# Substitutions in a minibinder against an HTH asnC-type domain-containing protein

The target was an HTH asnC-type domain-containing protein from the TACK group.

Target sequence: MARRPREYLDELDKKILNMLQKDGRLSFTDIAKKLKIPQSTARFKVLNLISRGYIKKFVAIPDYEKIGYPYALVMLLDVDLNKISDIMGELENMEEIHHVLQTTGRHDLVAIFMAASLQHINEIVKKVKTMPGIKGAEVLVVTGRLIISPGVPVK

Starting binder sequence: SSAKEEADRMLKELVDIFQNTTGPLSDDANKLIHDFMKLLHKNMSDEEIDERTQILLAAYEAYLAKRQ

Co-folded model of the target and the binder:
Amino acid sequence: MARRPREYLDELDKKILNMLQKDGRLSFTDIAKKLKIPQSTARFKVLNLISRGYIKKFVAIPDYEKIGYPYALVMLLDVDLNKISDIMGELENMEEIHHVLQTTGRHDLVAIFMAASLQHINEIVKKVKTMPGIKGAEVLVVTGRLIISPGVPVK
Amino acid sequence: SSAKEEADRMLKELVDIFQNTTGPLSDDANKLIHDFMKLLHKNMSDEEIDERTQILLAAYEAYLAKRQ
Repeated sequence: MARRPREYLDELDKKILNMLQKDGRLSFTDIAKKLKIPQSTARFKVLNLISRGYIKKFVAIPDYEKIGYPYALVMLLDVDLNKISDIMGELENMEEIHHVLQTTGRHDLVAIFMAASLQHINEIVKKVKTMPGIKGAEVLVVTGRLIISPGVPVK
Repeated sequence: SSAKEEADRMLKELVDIFQNTTGPLSDDANKLIHDFMKLLHKNMSDEEIDERTQILLAAYEAYLAKRQ
């Protein structure tokens, strides 16, 4: 079996990815100045990284408490494996969803939600527990601050 | 020079690829992009790089617009 083509992330690509993970608002001019490259090169490389799928999207990470979502909950789910795709689709469509993870171990899925109130938590839990194929659920309400540290170094 | 001639050959090829591709770029096309940029960065001044990359970018942006 032939090896895959070698990695096409050059050193500038890696630097750009690291910079944008820390500040997604950097303009092409900012990137060009910091890396001492032409603006056209910075623009091309960023557009190419997006087109190749290395950059999925640009989003803001808000302060969830300030925007009305002071609660987070984790649901550990046991599911009928024949229904797992349907369940993941339903979870993905919930506006409160923050993460859906398929895991090894005692449970099949981990779902993380943001919620506006204790009443909202109860509504989320009821909706998930009543999805066809849910066999069990453990609910963990987050009692401390949620820390979000997106990004990983590109080496 | 030989590096400029090779870079201009690669640029013409990339422009043709961008003009004639309607879907995702092939692995060979992405490799050519990488090799082209490496050749420019290794052998040319910022002005010479920018001149060629502006041509590439125009063709690439037109290609991206077709995919939307």

All structures and binding effects described here were computed, and none was measured.

## The binder helices facing target Y8 and F44

Trial 1 made the substitution N30Q in binder helix 2, where N30 only grazed target Y8, N48 and R52. Predicted binding after N30Q was greatly reduced, and the starting design remained the incumbent. The variant could not be placed reliably on the target. Glutamine keeps the amide but adds a methylene, so space here may be tight, although such faint contacts do not explain so large a loss.

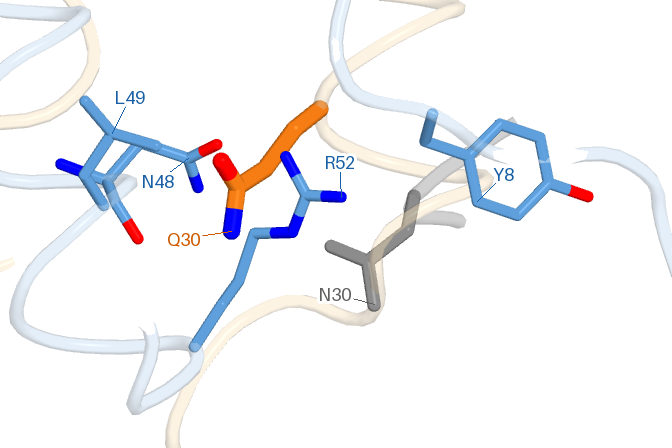
N30Q overlaid on the earlier pose near target Y8, N48, L49 and R52, with the old side chain gray, the new one orange and target residues blue. Here and below, any dashes link polar atoms that lie close in one sampled model; the text goes by what most predictions agree on, which may be fewer bonds.

Trial 2 tested Y60S in helix 3. Y60 lay against target F44, L47 and N48 and hydrogen-bonded to N48. The binder with Y60S was predicted to underperform the incumbent by a wide margin. No dependable binding mode emerged, probably because serine can neither cover the nonpolar patch nor reach as far with its hydroxyl.

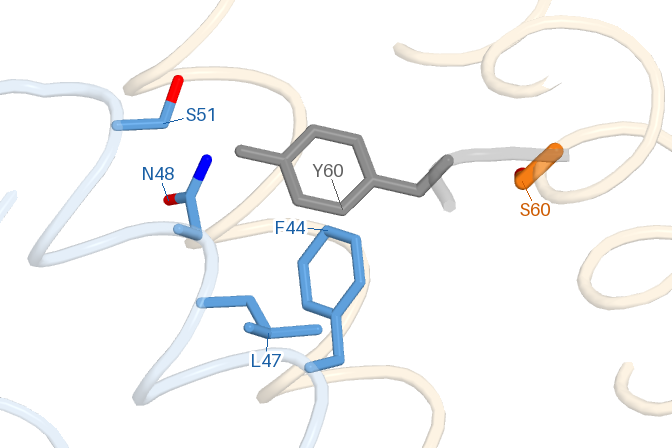
Y60S overlaid on the earlier pose, with target F44, L47, N48 and S51.

Trial 3 introduced M37F in helix 2, where the methionine rested on target T41. Here M37F raised predicted binding, and the variant became the incumbent. F37 kept the T41 contact and also reached target F44. A broad, rigid ring likely filled this part of the interface better than a flexible chain.

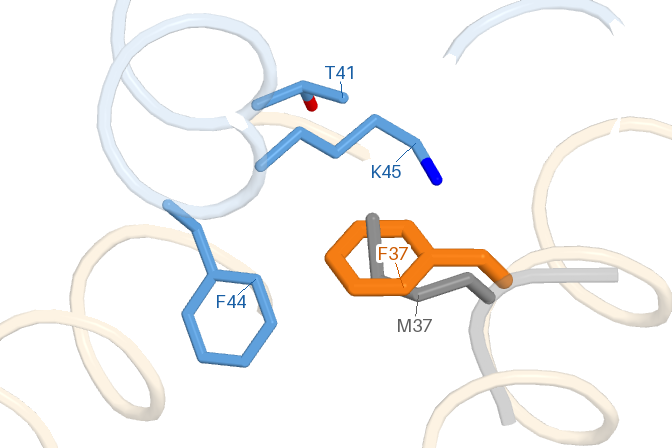
M37F, with target T41, F44 and K45.

Trial 4 tested H34F, one helical turn away, where the histidine touched target Y8. After H34F, the binder showed a large predicted gain in affinity, and the substitution was carried forward. F34 spread across the target's Y8, L9 and D10 loop. Elsewhere, binder N30 gained a contact with target R52, F37 met target K45, and T53 formed a hydrogen bond to target T41. The more hydrophobic ring appeared to suit the loop and may have seated the whole binder more closely.

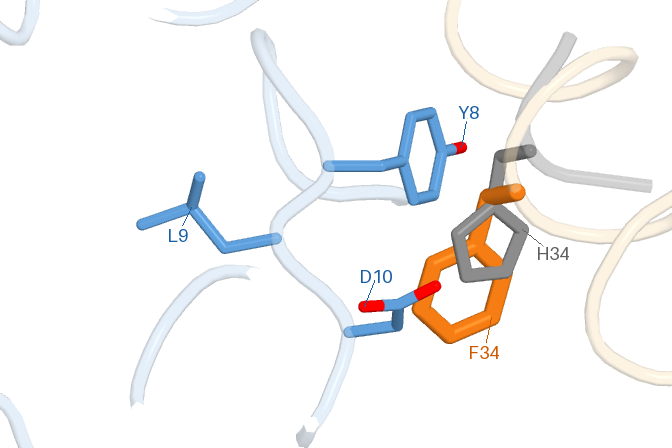
H34F, with target Y8, L9 and D10.

Trial 5 repeated N30Q, with N30 now resting against target R52. Predicted binding after this substitution fell steeply, and N30 was retained. Once again the complex had no trustworthy arrangement. The two new phenylalanines evidently did not make the longer amide acceptable, consistent with a length constraint at this position.

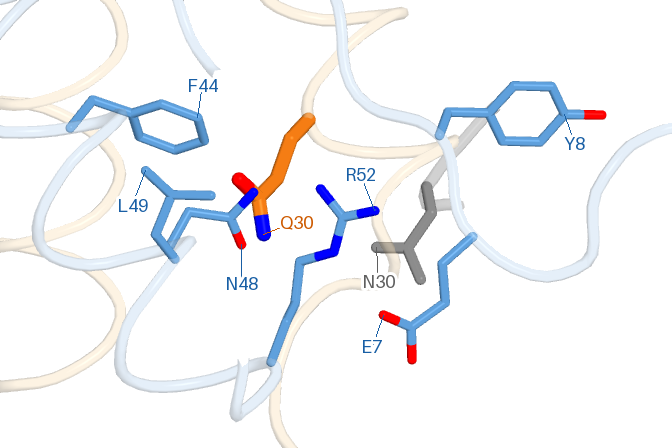
N30Q overlaid on the earlier pose, with target E7, Y8, F44, N48, L49 and R52.

## The flanks and center of the interface

Trial 6 combined H41Q in helix 2 with L64Y in helix 3. Binder H41 brushed target L12 and T41, while L64 sat against target L47. The binder with both substitutions was predicted to fall far short of the incumbent. Its position on the target was unresolved. Tyrosine may have been too bulky for the leucine pairing, or the histidine ring may have mattered, but the two effects could not be separated.

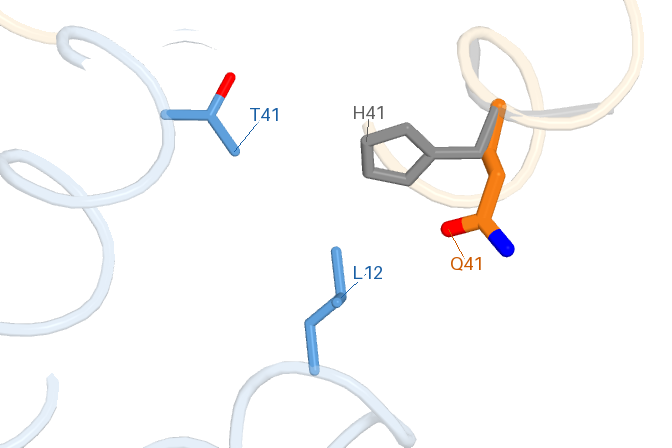
H41Q overlaid on the earlier pose, with target L12 and T41.

Trial 7 paired K31W and I33W in helix 2, where K31 contacted target Y8 and I33 contacted target F44. Here the pair sharply lowered predicted binding and was dropped. No convincing complex was obtained. Either tryptophan could have crowded the interface, so adding aromatic bulk was not a general route to better predictions.

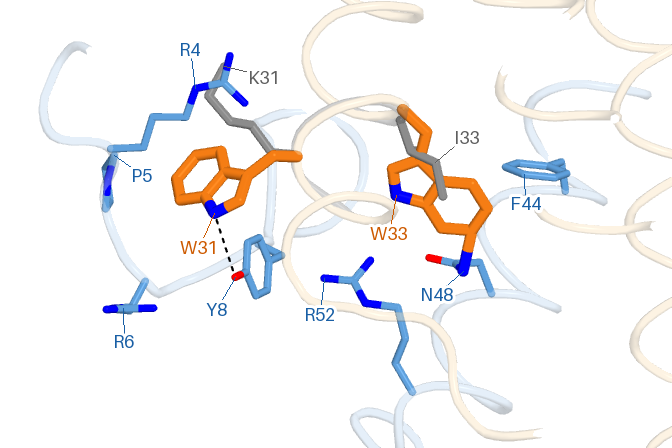
K31W and I33W, with target R4, P5, R6, Y8, F44, N48 and R52.

Trial 8 tested D50S in helix 3. D50 lay against target P38 and hydrogen-bonded to target S40. After D50S, the binder showed a predicted loss in affinity, and the incumbent stood. S50 still touched P38, but the hydrogen bond was gone. Serine is shorter and uncharged, and was probably a poorer partner for S40 than the carboxylate.

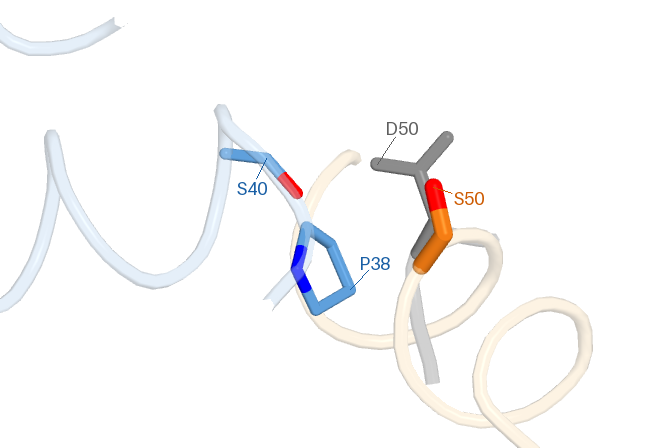
D50S, with target P38 and S40.

Trial 9 made the single substitution I33E, at the isoleucine adjoining target F44. Predicted binding after I33E was much reduced, and the isoleucine was kept. E33 still touched F44 and added a hydrogen bond to target N48, while binder N30 gained a contact with target Y8. However, the binder lost the contact of F37 and the hydrogen bond of T53 with target T41, along with E61's packing against target L47. Placing a charge beside F44 likely cost more than the new hydrogen bond returned and disturbed the fit elsewhere.

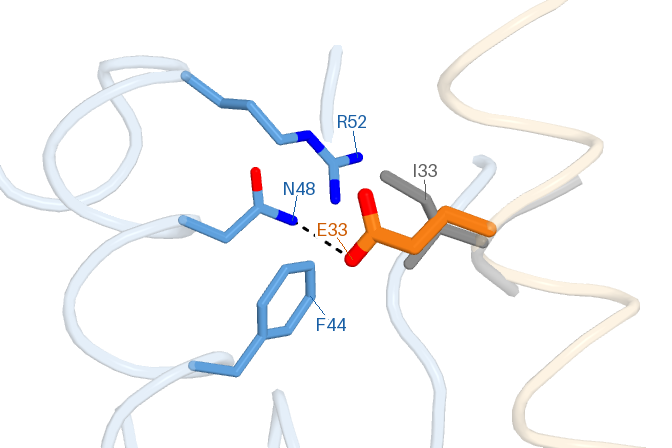
I33E, with target F44, N48 and R52.

## The target helix around R43 and F44

Trial 10 combined L56K and Y60W in binder helix 3. Both original residues touched target F44, and Y60 also engaged target L47 and N48. The binder with this pair was predicted to be far weaker than the incumbent. It adopted no well-defined pose. Lysine brought charge to a hydrophobic contact, while tryptophan enlarged the ring and removed the hydroxyl; either could have been responsible.

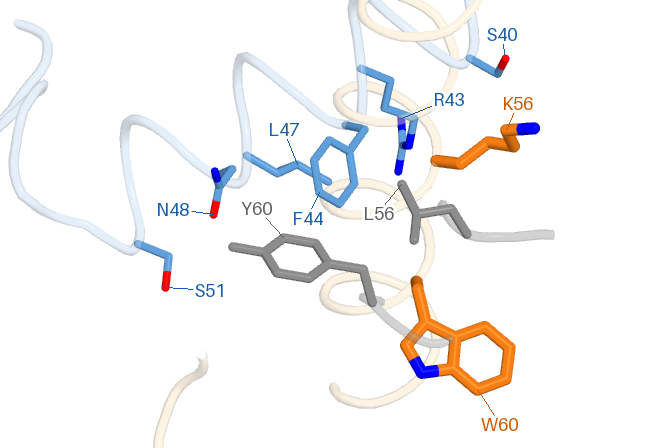
L56K and Y60W overlaid on the earlier pose, with target S40, R43, F44, L47, N48 and S51.

Trial 11 tested E61L. This helix 3 glutamate formed a salt bridge with target R43 and leaned on target L47. Here E61L lowered predicted binding severely, and it was not adopted. The variant's placement was uncertain. Leucine might suit L47, but it cannot pair with arginine, which suggested that the polar interaction mattered more.

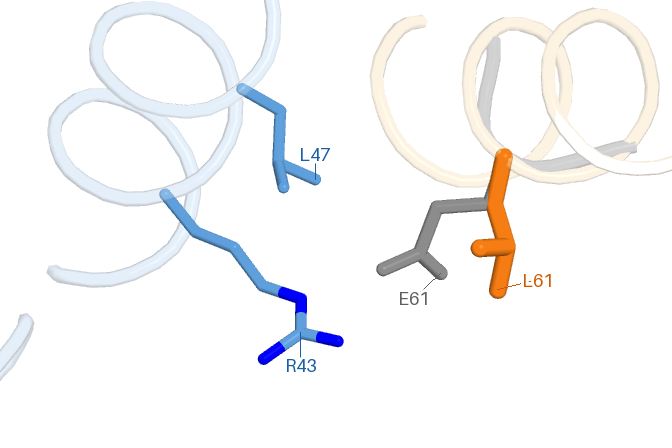
E61L overlaid on the earlier pose, with target R43 and L47.

Trial 12 restored the original methionine with F37M, at a point when F37 contacted target T41, F44 and K45. After F37M, the binder showed lower predicted affinity than the incumbent, so F37 stayed. M37 only skimmed target D10, T41 and K45. Contacts were also lost between binder F18, in helix 1, and target F44, and between binder N30 and target R52. The ring thus remained useful alongside F34, perhaps partly by holding neighboring contacts in place.

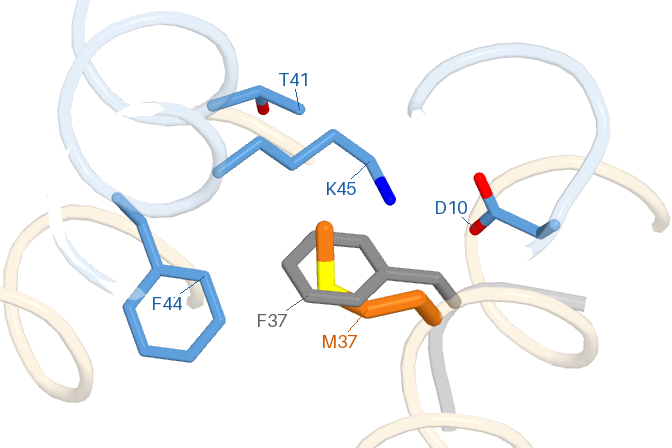
F37M, with target D10, T41, F44 and K45.

## Binder helix 3 and the target loops

Trial 13 combined K42E in helix 2 with D46M in helix 3. K42 had no persistent target contact, and D46 lightly touched target K36 and P38. Predicted binding after the two substitutions was improved, and both passed into the new incumbent. E42 likewise made no lasting contact, whereas M46 settled against the target's K36, I37 and P38 loop. Binder N30 also gained a contact with target Y8. Nonpolar packing by methionine was a plausible cause, but neither substitution was tested alone, and the charge reversal at position 42 may have contributed.

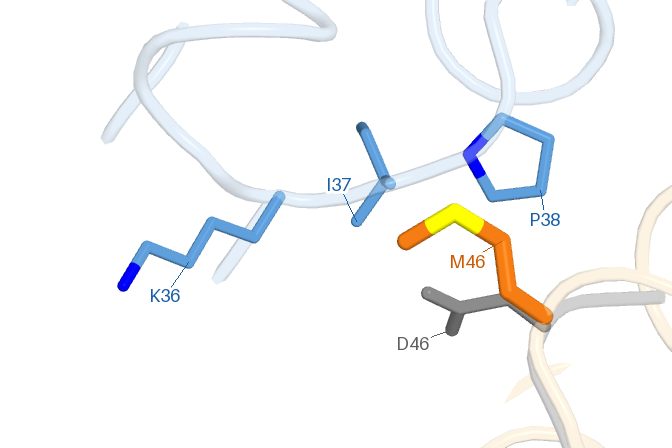
D46M, with target K36, I37 and P38.

Trial 14 tested Y60R, replacing the tyrosine that covered target F44 and L47 and hydrogen-bonded to target N48. The binder with Y60R was predicted to trail the incumbent by a long way. No reliable pose was found. Arginine has length and can donate hydrogen bonds, but its charged, flexible chain was probably a poor stand-in for the phenol ring. Small, charged and, in a paired trial, larger aromatic replacements had all fared poorly here.

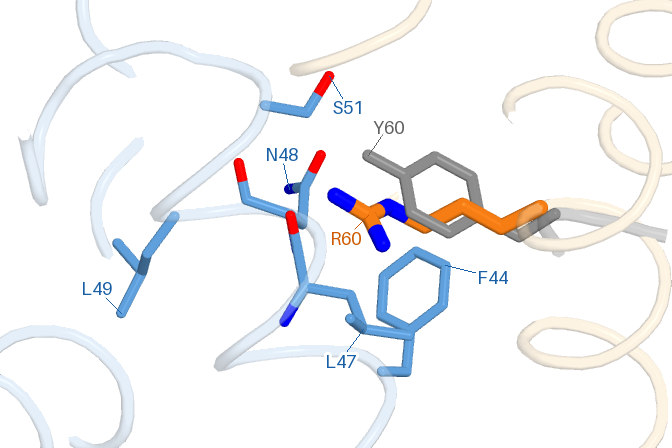
Y60R overlaid on the earlier pose, with target F44, L47, N48, L49 and S51.

Trial 15 introduced E61Q at the glutamate that paired with target R43 and touched target L47. Here E61Q cut predicted binding drastically, and E61 was retained. The complex was again poorly defined. Glutamine nearly preserves the size and shape of glutamate, so this result, together with E61L, pointed to the negative charge as the important feature.

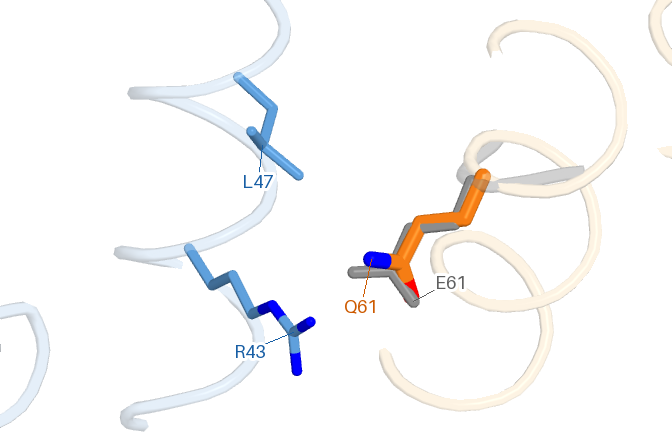
E61Q, with target R43 and L47.

Trial 16 repeated D50S, now in the presence of E42 and M46. D50 still touched target P38 and hydrogen-bonded to target S40. After D50S, the binder showed a large predicted loss in affinity, and the incumbent was unchanged. As before, serine kept the P38 contact without the hydrogen bond. This time binder N30 also lost its contacts with target Y8 and R52, suggesting that D50 helped to orient the binder as a whole.

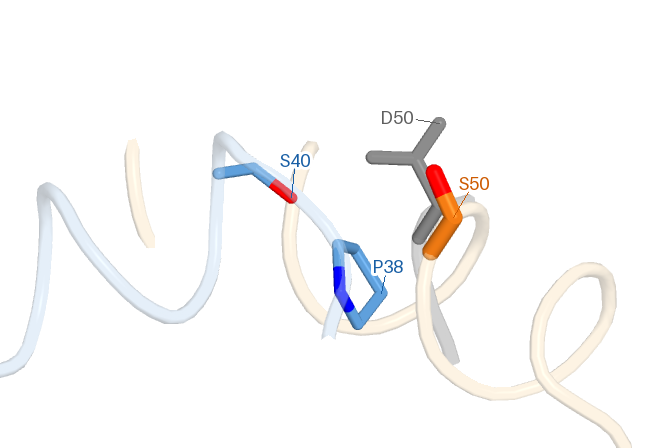
D50S, with target P38 and S40.

Trial 17 tested D27Y in helix 2, where the aspartate made only glancing contact with target P5, R6 and Y8. Predicted binding after D27Y was strongly reduced, and the substitution was discarded. Y27 both packed against and hydrogen-bonded to target Y8, but binder N30 lost its contacts with Y8 and R52. The bulky ring may have displaced this part of the helix, and removing a negative charge near target R6 may also have been costly.

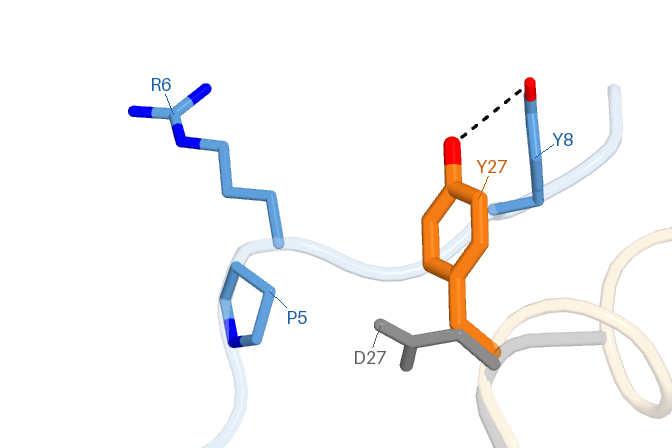
D27Y, with target P5, R6 and Y8.

## The resulting design and the target's preferences

The best design was the variant from trial 13, carrying H34F, M37F, K42E and D46M. It was predicted to bind far better than the starting design, with a confidently modelled interface.

Final binder sequence: SSAKEEADRMLKELVDIFQNTTGPLSDDANKLIFDFFKLLHENMSMEEIDERTQILLAAYEAYLAKRQ

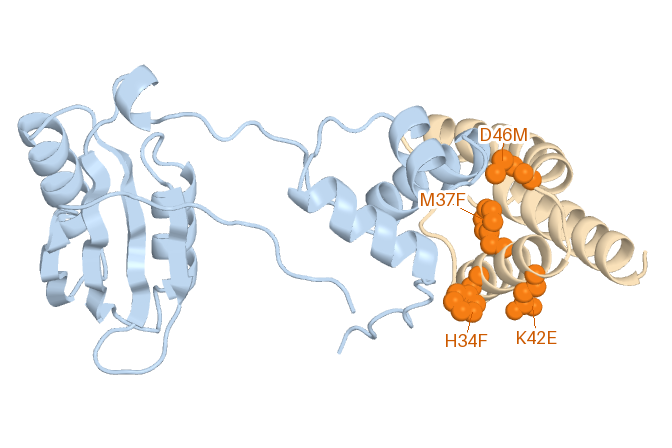
The final complex, with the target pale blue, the binder pale orange and side chains that differ from the start as orange spheres.

The predictions favored a hydrophobic center around target F44, formed by binder F18, I33, F37, L56, L57 and Y60. Phenylalanine was preferred to methionine at binder position 37 and to histidine at position 34, where it covered the target's Y8 to D10 loop. Methionine at position 46 appeared to suit the K36 to P38 loop, although it was assessed only together with E42.

Around this center, the predictions favored specific polar partners on the binder: tyrosine at 60 for target N48, negatively charged glutamate at 61 for target R43, aspartate at 50 for target S40, and the short amide of asparagine at 30 beside target Y8 and R52. They disfavored charged replacements next to F44, removal of the carboxylates at 50 and 61, and larger side chains at 27 and 30. The paired tryptophans at 31 and 33 and the H41Q and L64Y pair were also disfavored. A new hydrogen bond was not enough to improve predicted binding when established contacts were lost elsewhere.